Client: The target is 50S ribosomal protein L30e from Nitrososphaerota.

Target sequence: MKVLEKVIRDAVAADKYKSGVKEVLQSVKGTKLIIVSKSIDSADRAKLEEQAKAANVAVYEYHGTSVQLGKLCNKPFRITAIAIKSGTAAEIEAIMAEKEAAAAK

Starting nanobody, numbered sequentially along the chain: QVQLQESGGGLVQPGGSLRLSCAASGFTISGAFLRWYRQAPGEEREFVAFISSSGDTTNYADSVKGRFTISRDNGKNTLYLQMNSLKPEDTAVYFCVALSEDVRFSWGQGTQVTVSS

Here is the predicted structure of the unmutated complex.
């Protein structure tokens, strides 16, 4: 099981997350990781990235659709953006390292 | 206030060397995961090098392996990138990045490295 999936499932089970672009924008402070689907509107993506940088929060682009991200969160609806409120530095590092490992090959 | 400040960039001839420094303030790099990224004009930002929180694990982009060395000095709260055998394609703005123990993800402002004759 990928570290990303574990971190999401743990956060959802503990109710330590916010989903939705507006909800994420309102709660960037204190967020450990922002996850966006690739279907996010470009203007919304830009707003999230700007606020995340100012709050020292990483943004990760999920390769699946918003439907797939919703399913990963065990929700019957699409999720375009989710703010994760739990997770260790080691777990967040492992998530970010997946992209870098691909670049290293 | 958490800050990362790069220094040591400049103009260098092909085959030359530079050592970049990244001084952290407002947090300790002890326990942090540290990286260098770079961005050339008109290009997306690319990964250069990684060093783990303990310093035991390093990783490099294929394009810099054997030429660049990442290191950390927790006592000086500073990250380094030793760049040897520099090539024109290494020309970019270099950014240091930290993921701290308390899960804060910080970027430096960048330092320009230009490799040309």
């Amino acid at each position: 099981m990928k570290v990303l999936e574990k971190v999401i499932r743990d956060a959802v089970a503990a109710d330590k997350y916010k989903s939705g672009v507006k909800e994420v924008l309102q709660s960037v402070k204190g967020t450990k990781l922002i996850i966006v689907s690739k279907s996010i509107d470009s203007a919304d993506r830009a707003k999230l990235e700007e606020q995340a940088k100012a709050a020292n929060v990483a943004v990760y682009e999920y390769h699946g659709t918003s439907v797939q991200l919703g399913k990963l969160c065990n929700k019957p609806f699409r999720i375009t953006a989710i703010a994760i409120k739990s997770g260790t530095a080691a777990e967040i590092e492992a998530i970010m390292a997946e992209k870098e490992a691909a670049a290293a090959k | 206030q958490v800050q990362l400040q790069e220094s040591g960039g400049g103009l260098v001839q092909p085959g030359g060397s530079l050592r970049l420094s990244c001084a952290a303030s407002g947090f300790t790099i002890s326990g942090a995961f540290l990286r260098w990224y770079r961005q050339a004009p008109g290009e997306e930002r690319e990964f250069v090098a990684f060093i783990s929180s303990s310093g035991d694990t390093t990783n490099y982009a294929d394009s810099v392996k054997g030429r660049f060395t990442i290191s950390r000095d927790n006592g000086k709260n500073t990250l380094y990138l030793q760049m040897n055998s520099l090539k024109p394609e290494d020309t970019a703005v270099y950014f240091c990045v930290a993921l701290s123990e308390d899960v804060r993800f910080s970027w430096g402002q960048g330092t320009q490295v230009t490799v040309s004759s």

Consultant: All the structures and outcomes here come from computation, and none from experiment.

Client: In the first round, what does Asp56Ser/Val103Ala do to the nanobody?

Consultant: Predicted affinity is essentially unchanged, so the starting design remains the incumbent. Position 56 in CDR2 makes no steady contact either way. In CDR3, Val103 rests against the target's Lys32, Ala89 and Ile92, and the smaller alanine loses Ile92. The binder's Phe105 also gives up some contacts, but gains elsewhere, including a hydrogen bond from its Asp102 backbone to Lys32, may compensate.

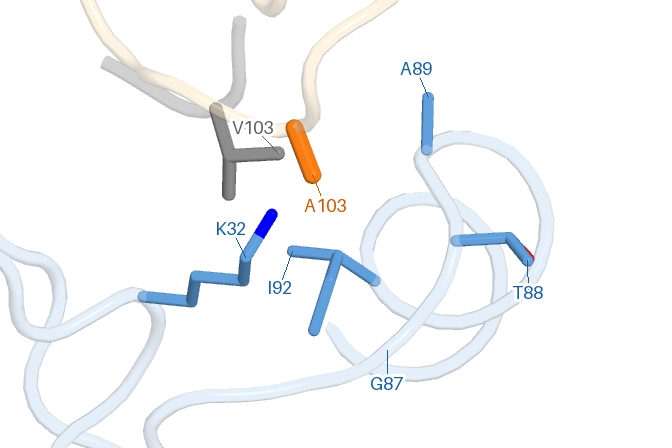
Val103Ala is shown near target Lys32, Ala89 and Ile92, with the old side chain gray, the new one orange and target residues blue. Each close-up shows one of several predicted models, with close polar atoms joined by dashes; a bond that most other predictions lack is treated as absent in the text.

Client: What about Arg35Leu/Phe50Tyr?

Consultant: It is predicted to weaken binding greatly, and no reliable complex emerges. Arg35 in CDR1 forms salt bridges with Glu93 and Glu100 on a target helix, which leucine cannot do. Phe50 in CDR2 lies against Glu93, and tyrosine adds a hydroxyl there. The lost charge is the likelier cause, though the two changes are not separated.

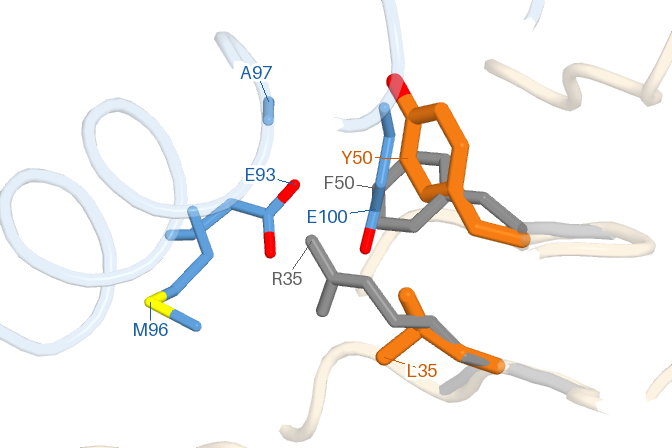
Arg35Leu/Phe50Tyr is overlaid on the incumbent's pose beside target Glu93 and Glu100.

Client: And Arg35Lys/Val103Thr/Phe105Leu?

Consultant: Predicted affinity falls sharply, with the binding mode left uncertain. Lysine keeps the charge but lacks arginine's broad guanidinium group for bridging two glutamates. Threonine brings a hydroxyl to Val103's largely nonpolar contacts. Phe105 in CDR3 hydrogen-bonds through its backbone to the target's Asn56 and covers Val57, Ala58 and Met96, a patch leucine may fill less well. Any of the three could be responsible.

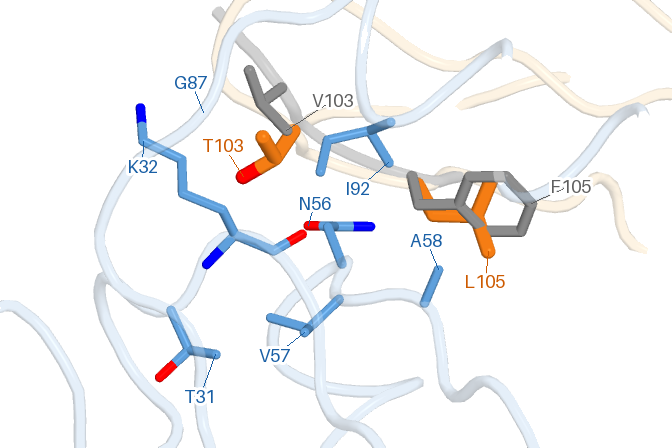
Val103Thr/Phe105Leu is overlaid on the incumbent's pose near target Lys32, Asn56, Val57, Ala58 and Ile92.

Client: How does Glu101Tyr/Phe105Ser fare?

Consultant: It badly underperforms in silico and finds no dependable placement. Glu101 in CDR3 only grazes the target's Ala89. Serine at 105 could still make backbone hydrogen bonds, but it has no ring to cover the nonpolar patch. That may be the cause, although Tyr101 could contribute.

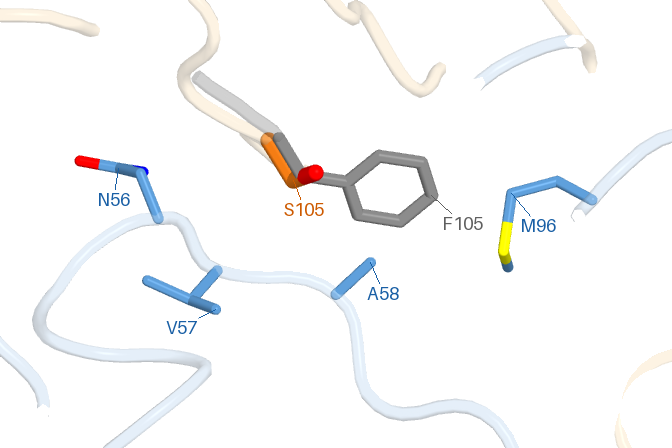
Phe105Ser is overlaid on the incumbent's pose beside target Asn56, Val57, Ala58 and Met96.

Client: What happens with Ser100Met/Ser106Phe?

Consultant: This pair is predicted to strengthen binding and becomes the incumbent. Both positions are in CDR3. The binder's residue 100 hardly meets the target's Ala89 before or after. At 106, serine's hydrogen bond to the target's Asn56 gives way to a ring lying against that residue. The broader contact may be worth more than an exposed hydrogen bond, but Met100 could also help.

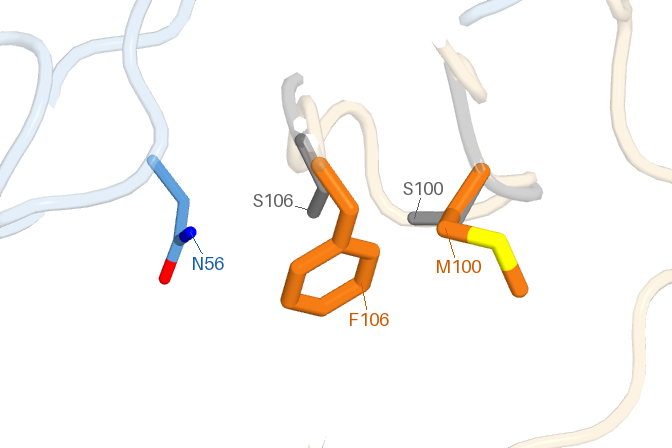
Ser106Phe/Ser100Met is shown with target Asn56.

Client: On that background, what of Phe33Tyr/Met100Ser/Arg104Pro?

Consultant: Predicted affinity decreases steeply, and the resulting arrangement is unreliable. Phe33 in CDR1 sits on the target's Ala89, Ala90 and Glu93, and tyrosine adds a hydroxyl to its ring. Met100Ser undoes a recent change. Arg104 leans on the target's Asn56, and proline would remove that side chain and constrain the backbone next to Phe105. Distortion of CDR3 is one possible explanation.

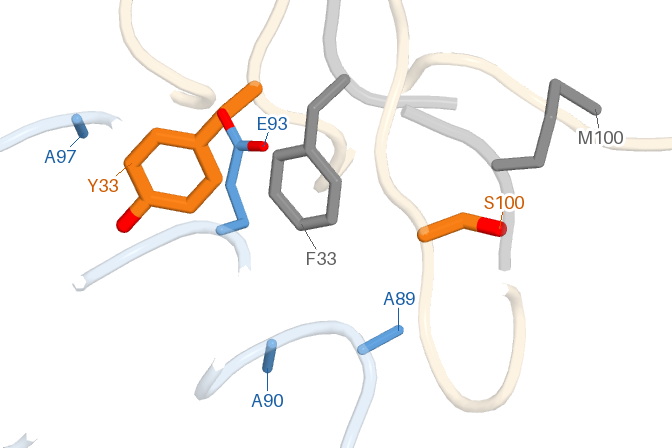
Phe33Tyr/Met100Ser is shown near target Ala89, Ala90 and Glu93.

Client: And Phe33Tyr/Glu101Asp/Phe106Ser?

Consultant: The trio is predicted to diminish binding severely, leaving no trustworthy pose. It adds the same hydroxyl at 33, removes the ring lying against the target's Asn56, and shortens the acid at 101, which scarcely reaches the target. The blame cannot be assigned from this round.

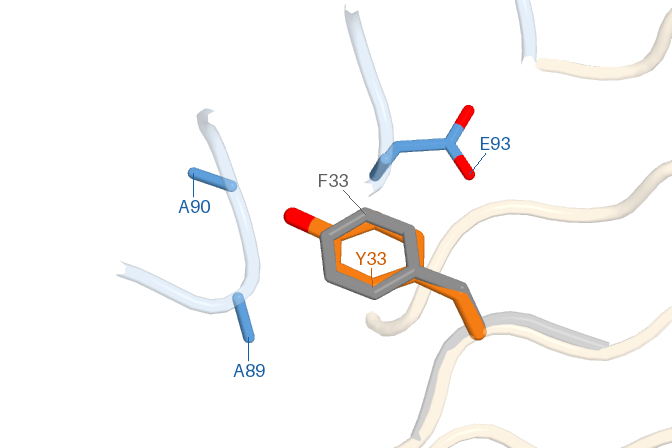
Phe33Tyr is overlaid on the incumbent's pose beside target Ala89, Ala90 and Glu93.

Client: How about Phe33Tyr/Ser53Pro?

Consultant: It outperforms the incumbent in silico and takes its place. Tyr33 stays on the target's Ala89 and Glu93 but loses Ala90, while the binder's position 53 in CDR2 has no stable contact before or after. These contacts do not explain the gain, though proline might stiffen the loop. Tyr33 is tolerated here, which points to its companion changes in the previous two rounds.

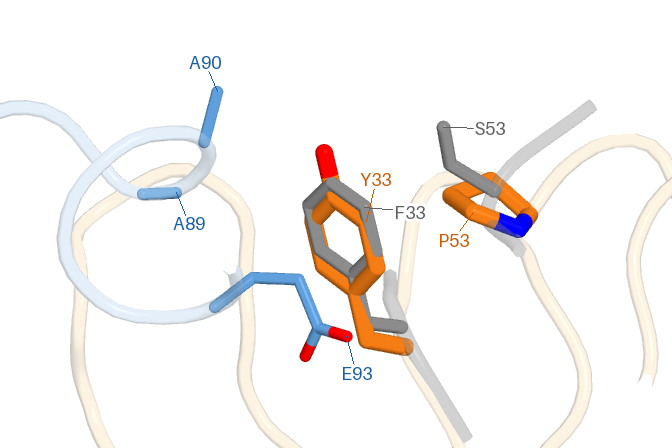
Phe33Tyr/Ser53Pro is shown with target Ala89, Ala90 and Glu93.

Client: What does Asp56Ser/Glu101Asp do?

Consultant: Predicted affinity drops a long way, and the nanobody has no convincing position on the target. Its Asp56 makes no lasting contact and its Glu101 just brushes Ala89, so the contacts offer no explanation. Asp56Ser was part of the neutral first round, which casts suspicion on Glu101Asp, perhaps through the shape of CDR3.

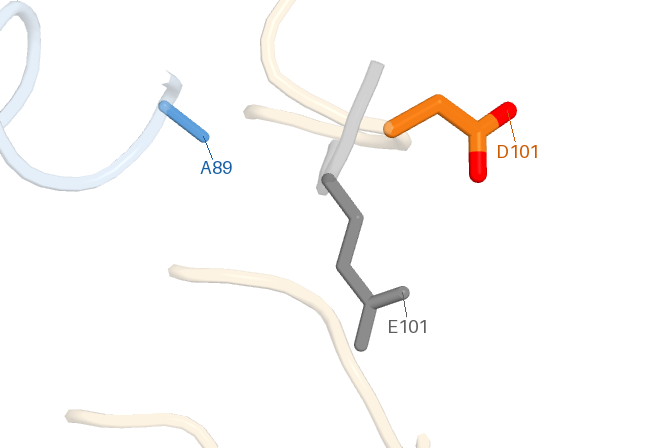
Glu101Asp is overlaid on the incumbent's pose near target Ala89.

Client: And Glu101Trp/Phe105His?

Consultant: These changes are predicted to weaken binding drastically, with no well-defined complex. In this incumbent, Phe105 touches the target's Ala58 and Ile92 and retains its backbone bonds to Asn56. Histidine is smaller and more polar, probably a poor match for those nonpolar neighbours. Tryptophan also replaces the acid at 101 with a bulky ring.

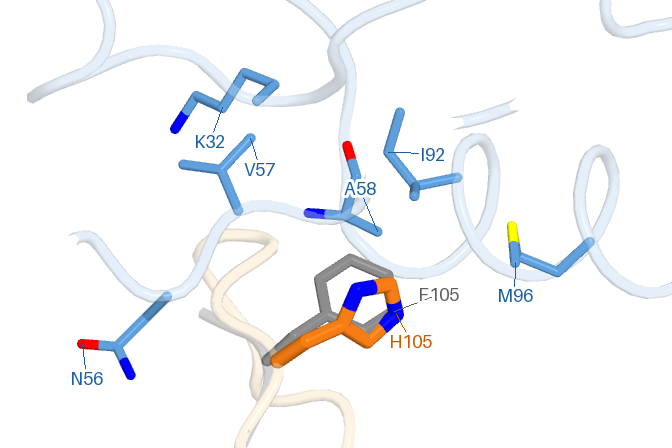
Phe105His is overlaid on the incumbent's pose near target Asn56, Ala58 and Ile92.

Client: What comes of Met100Gly/Asp102Phe?

Consultant: It underperforms by a wide margin in silico, and its placement is doubtful. The binder's Met100 and Asp102 only skim the target's Ala89 and Lys32, respectively, so little direct contact is at stake. Glycine may loosen CDR3, while phenylalanine removes a negative charge near the lysine, but both explanations are conjecture.

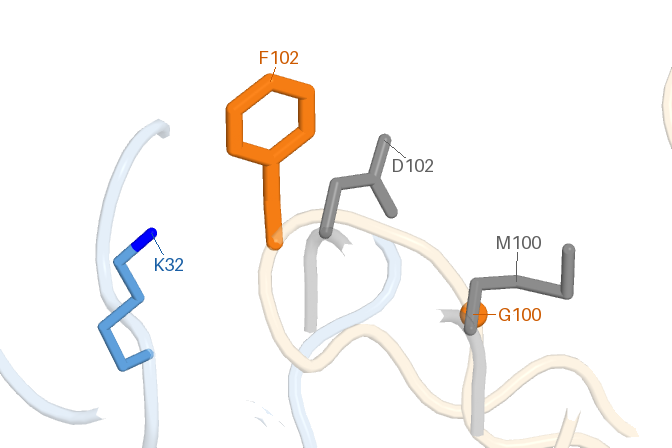
Asp102Phe/Met100Gly is overlaid on the incumbent's pose near target Lys32.

Client: How does Arg35Leu/Phe105Tyr compare?

Consultant: Predicted affinity decreases heavily, without a credible binding mode. Leucine again cannot pair with the target's Glu93 and Glu100. Tyrosine keeps the ring at 105 but brings a hydroxyl toward nonpolar Ala58 and Ile92. Since Arg35 goes too, this says little about tyrosine by itself.

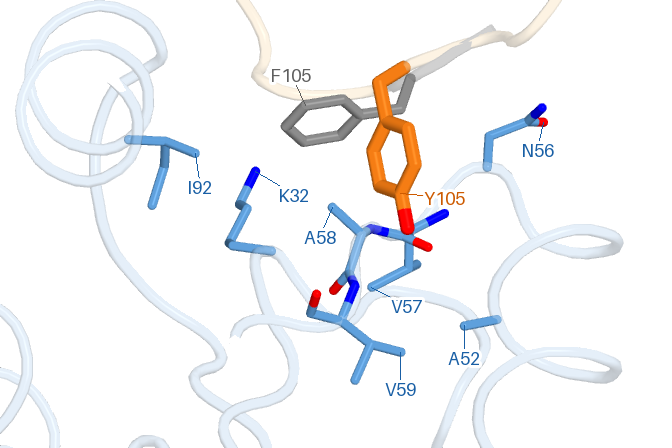
Phe105Tyr is overlaid on the incumbent's pose near target Asn56, Ala58 and Ile92.

Client: What about Arg35Lys/Phe50Tyr/Leu99Lys?

Consultant: It is predicted to diminish binding greatly, and no pose can be trusted. Leu99 in CDR3 nestles against the target's Ile92 and Glu93, and lysine there may bury a charge beside the isoleucine. The changes at 35 and 50 also alter residues that touch Glu93. Simply adding positive charge near this acidic helix seems insufficient.

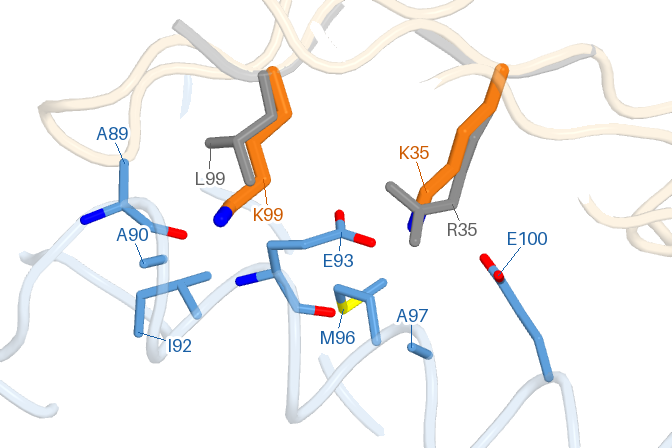
Leu99Lys/Arg35Lys is overlaid on the incumbent's pose beside target Ile92, Glu93 and Glu100.

Client: And Ile29Leu/Phe50Arg/Asp56Ser?

Consultant: This combination is predicted to boost binding and becomes the incumbent. Where Phe50 lay against the target's Glu93, Arg50 rests on Ala97 and forms a salt bridge with Glu100, joining Arg35 at that acid. The binder's positions 29, in CDR1, and 56 make no steady contact either way, so Arg50 is the likeliest contributor, though it is not isolated.

Elsewhere, the binder's Tyr33 regains Ala90 and its Tyr37 settles against Glu100. Its Arg104 eases away from the target's Asn56, and Phe105 loses Ile92 and one hydrogen bond to Asn56.

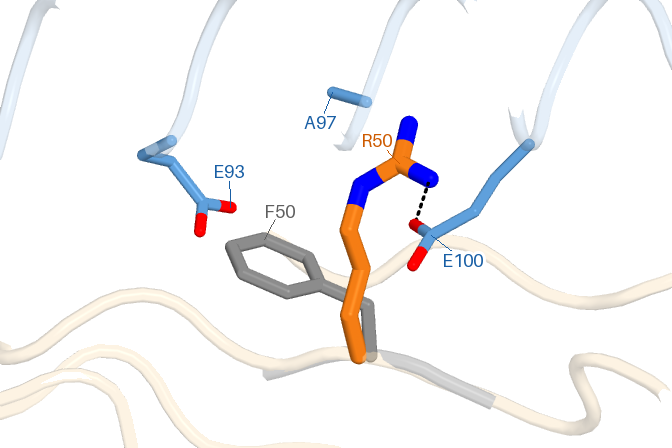
Phe50Arg is shown with target Glu93, Ala97 and Glu100.

Client: What is the effect of Arg50Lys/Leu99Val?

Consultant: Predicted affinity falls dramatically, and the modelled complex is unreliable. Lysine may not reproduce the way Arg50 lies along the target's Ala97 and pairs with Glu100. Valine is shorter than Leu99 and may leave a gap at Ile92 and Glu93. Both look like conservative changes, and either could be the costly one.

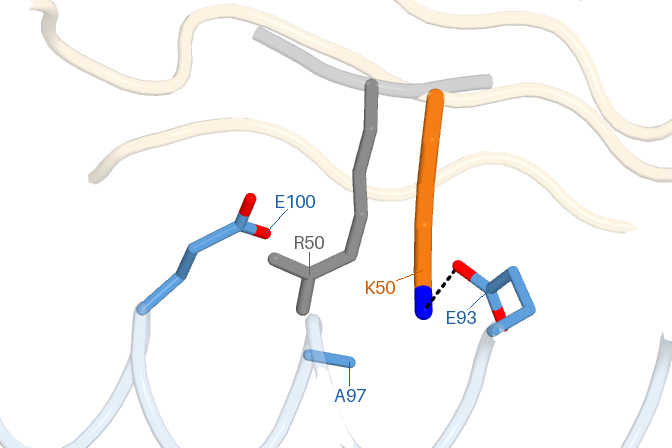
Arg50Lys is shown with target Glu93, Ala97 and Glu100.

Client: How does Tyr33Val/Arg35Lys/Arg104Tyr do?

Consultant: In silico it falls far short of the incumbent, with an uncertain pose. Valine removes the ring covering the target's Ala89, Ala90 and Glu93, and lysine replaces the arginine bridging Glu93 and Glu100. Arg104 now has only marginal contact with the target's Asn56, so the two CDR1 changes are the stronger suspects.

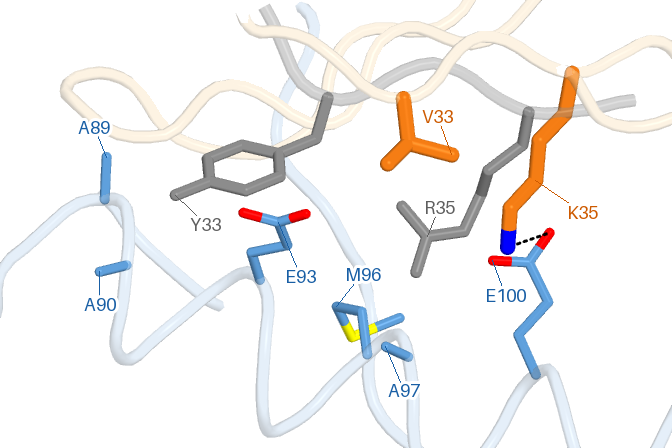
Arg35Lys/Tyr33Val is shown near target Ala89, Ala90, Glu93 and Glu100.

Client: And Arg35Gly/Asp102Tyr?

Consultant: The pair is predicted to weaken binding severely and yields no dependable arrangement. Glycine has no side chain for either of Arg35's salt bridges, while tyrosine replaces an acid that merely grazes the target's Lys32. Losing the arginine is the simpler explanation, but an aromatic residue at 102 also featured in an earlier decline.

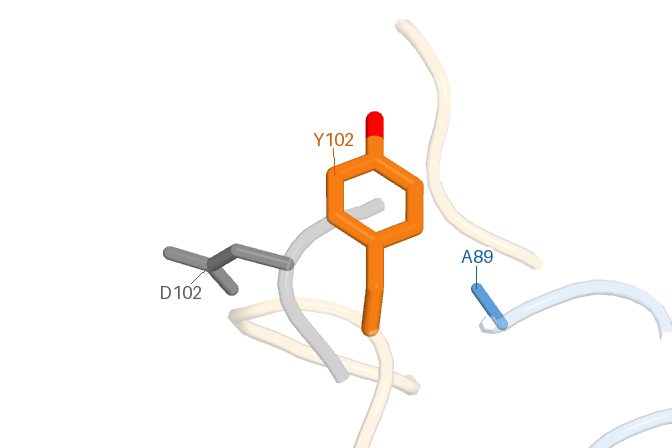
Asp102Tyr is overlaid on the incumbent's pose near target Ala89.

Client: Which design is best overall?

Consultant: The one from round fourteen, which carries Ile29Leu/Phe33Tyr/Phe50Arg/Ser53Pro/Asp56Ser/Ser100Met/Ser106Phe. Its predicted affinity is far above that of the starting nanobody, and its interface is modelled with confidence.

Final sequence: QVQLQESGGGLVQPGGSLRLSCAASGFTLSGAYLRWYRQAPGEEREFVARISPSGSTTNYADSVKGRFTISRDNGKNTLYLQMNSLKPEDTAVYFCVALMEDVRFFWGQGTQVTVSS

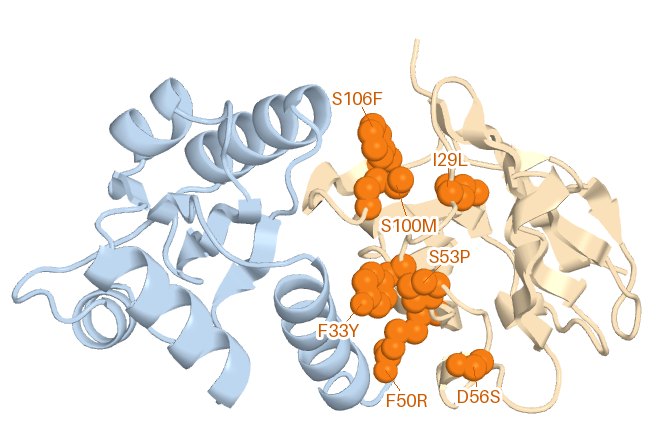
The whole final complex is shown with the target pale blue, the binder pale orange and side chains that differ from the start as orange spheres.

Client: So what does this target want from a binder?

Consultant: The predictions favor arginines facing its acidic helix: Arg35 pairing with Glu93 and Glu100, and Arg50 with Glu100. From the binder's framework, Tyr37 hydrogen-bonds to that same Glu100 and Phe47 lies against it, while Arg45 forms a salt bridge with the target's Glu49.

They also favor nonpolar cover alongside those charges. That means an aromatic ring at binder position 33 over Ala89, Ala90 and Glu93, leucine at 99 against Ile92, and valine at 103 by Lys32, Thr88, Ala89 and Ile92, although alanine there appears tolerable. Phenylalanine at 105 covers Val57, Ala58 and Met96 while its backbone bonds to the target's Asn56, and another at 106 rests on that asparagine.

The predictions argue against replacing Arg35, Arg50 or Leu99, even with similar residues, and against any of the tested substitutes for Phe105. They also suggest leaving the binder's positions 100 to 102 and 104 as they now stand, despite their scant contact. Every round combined changes, so these preferences at single positions remain inferences.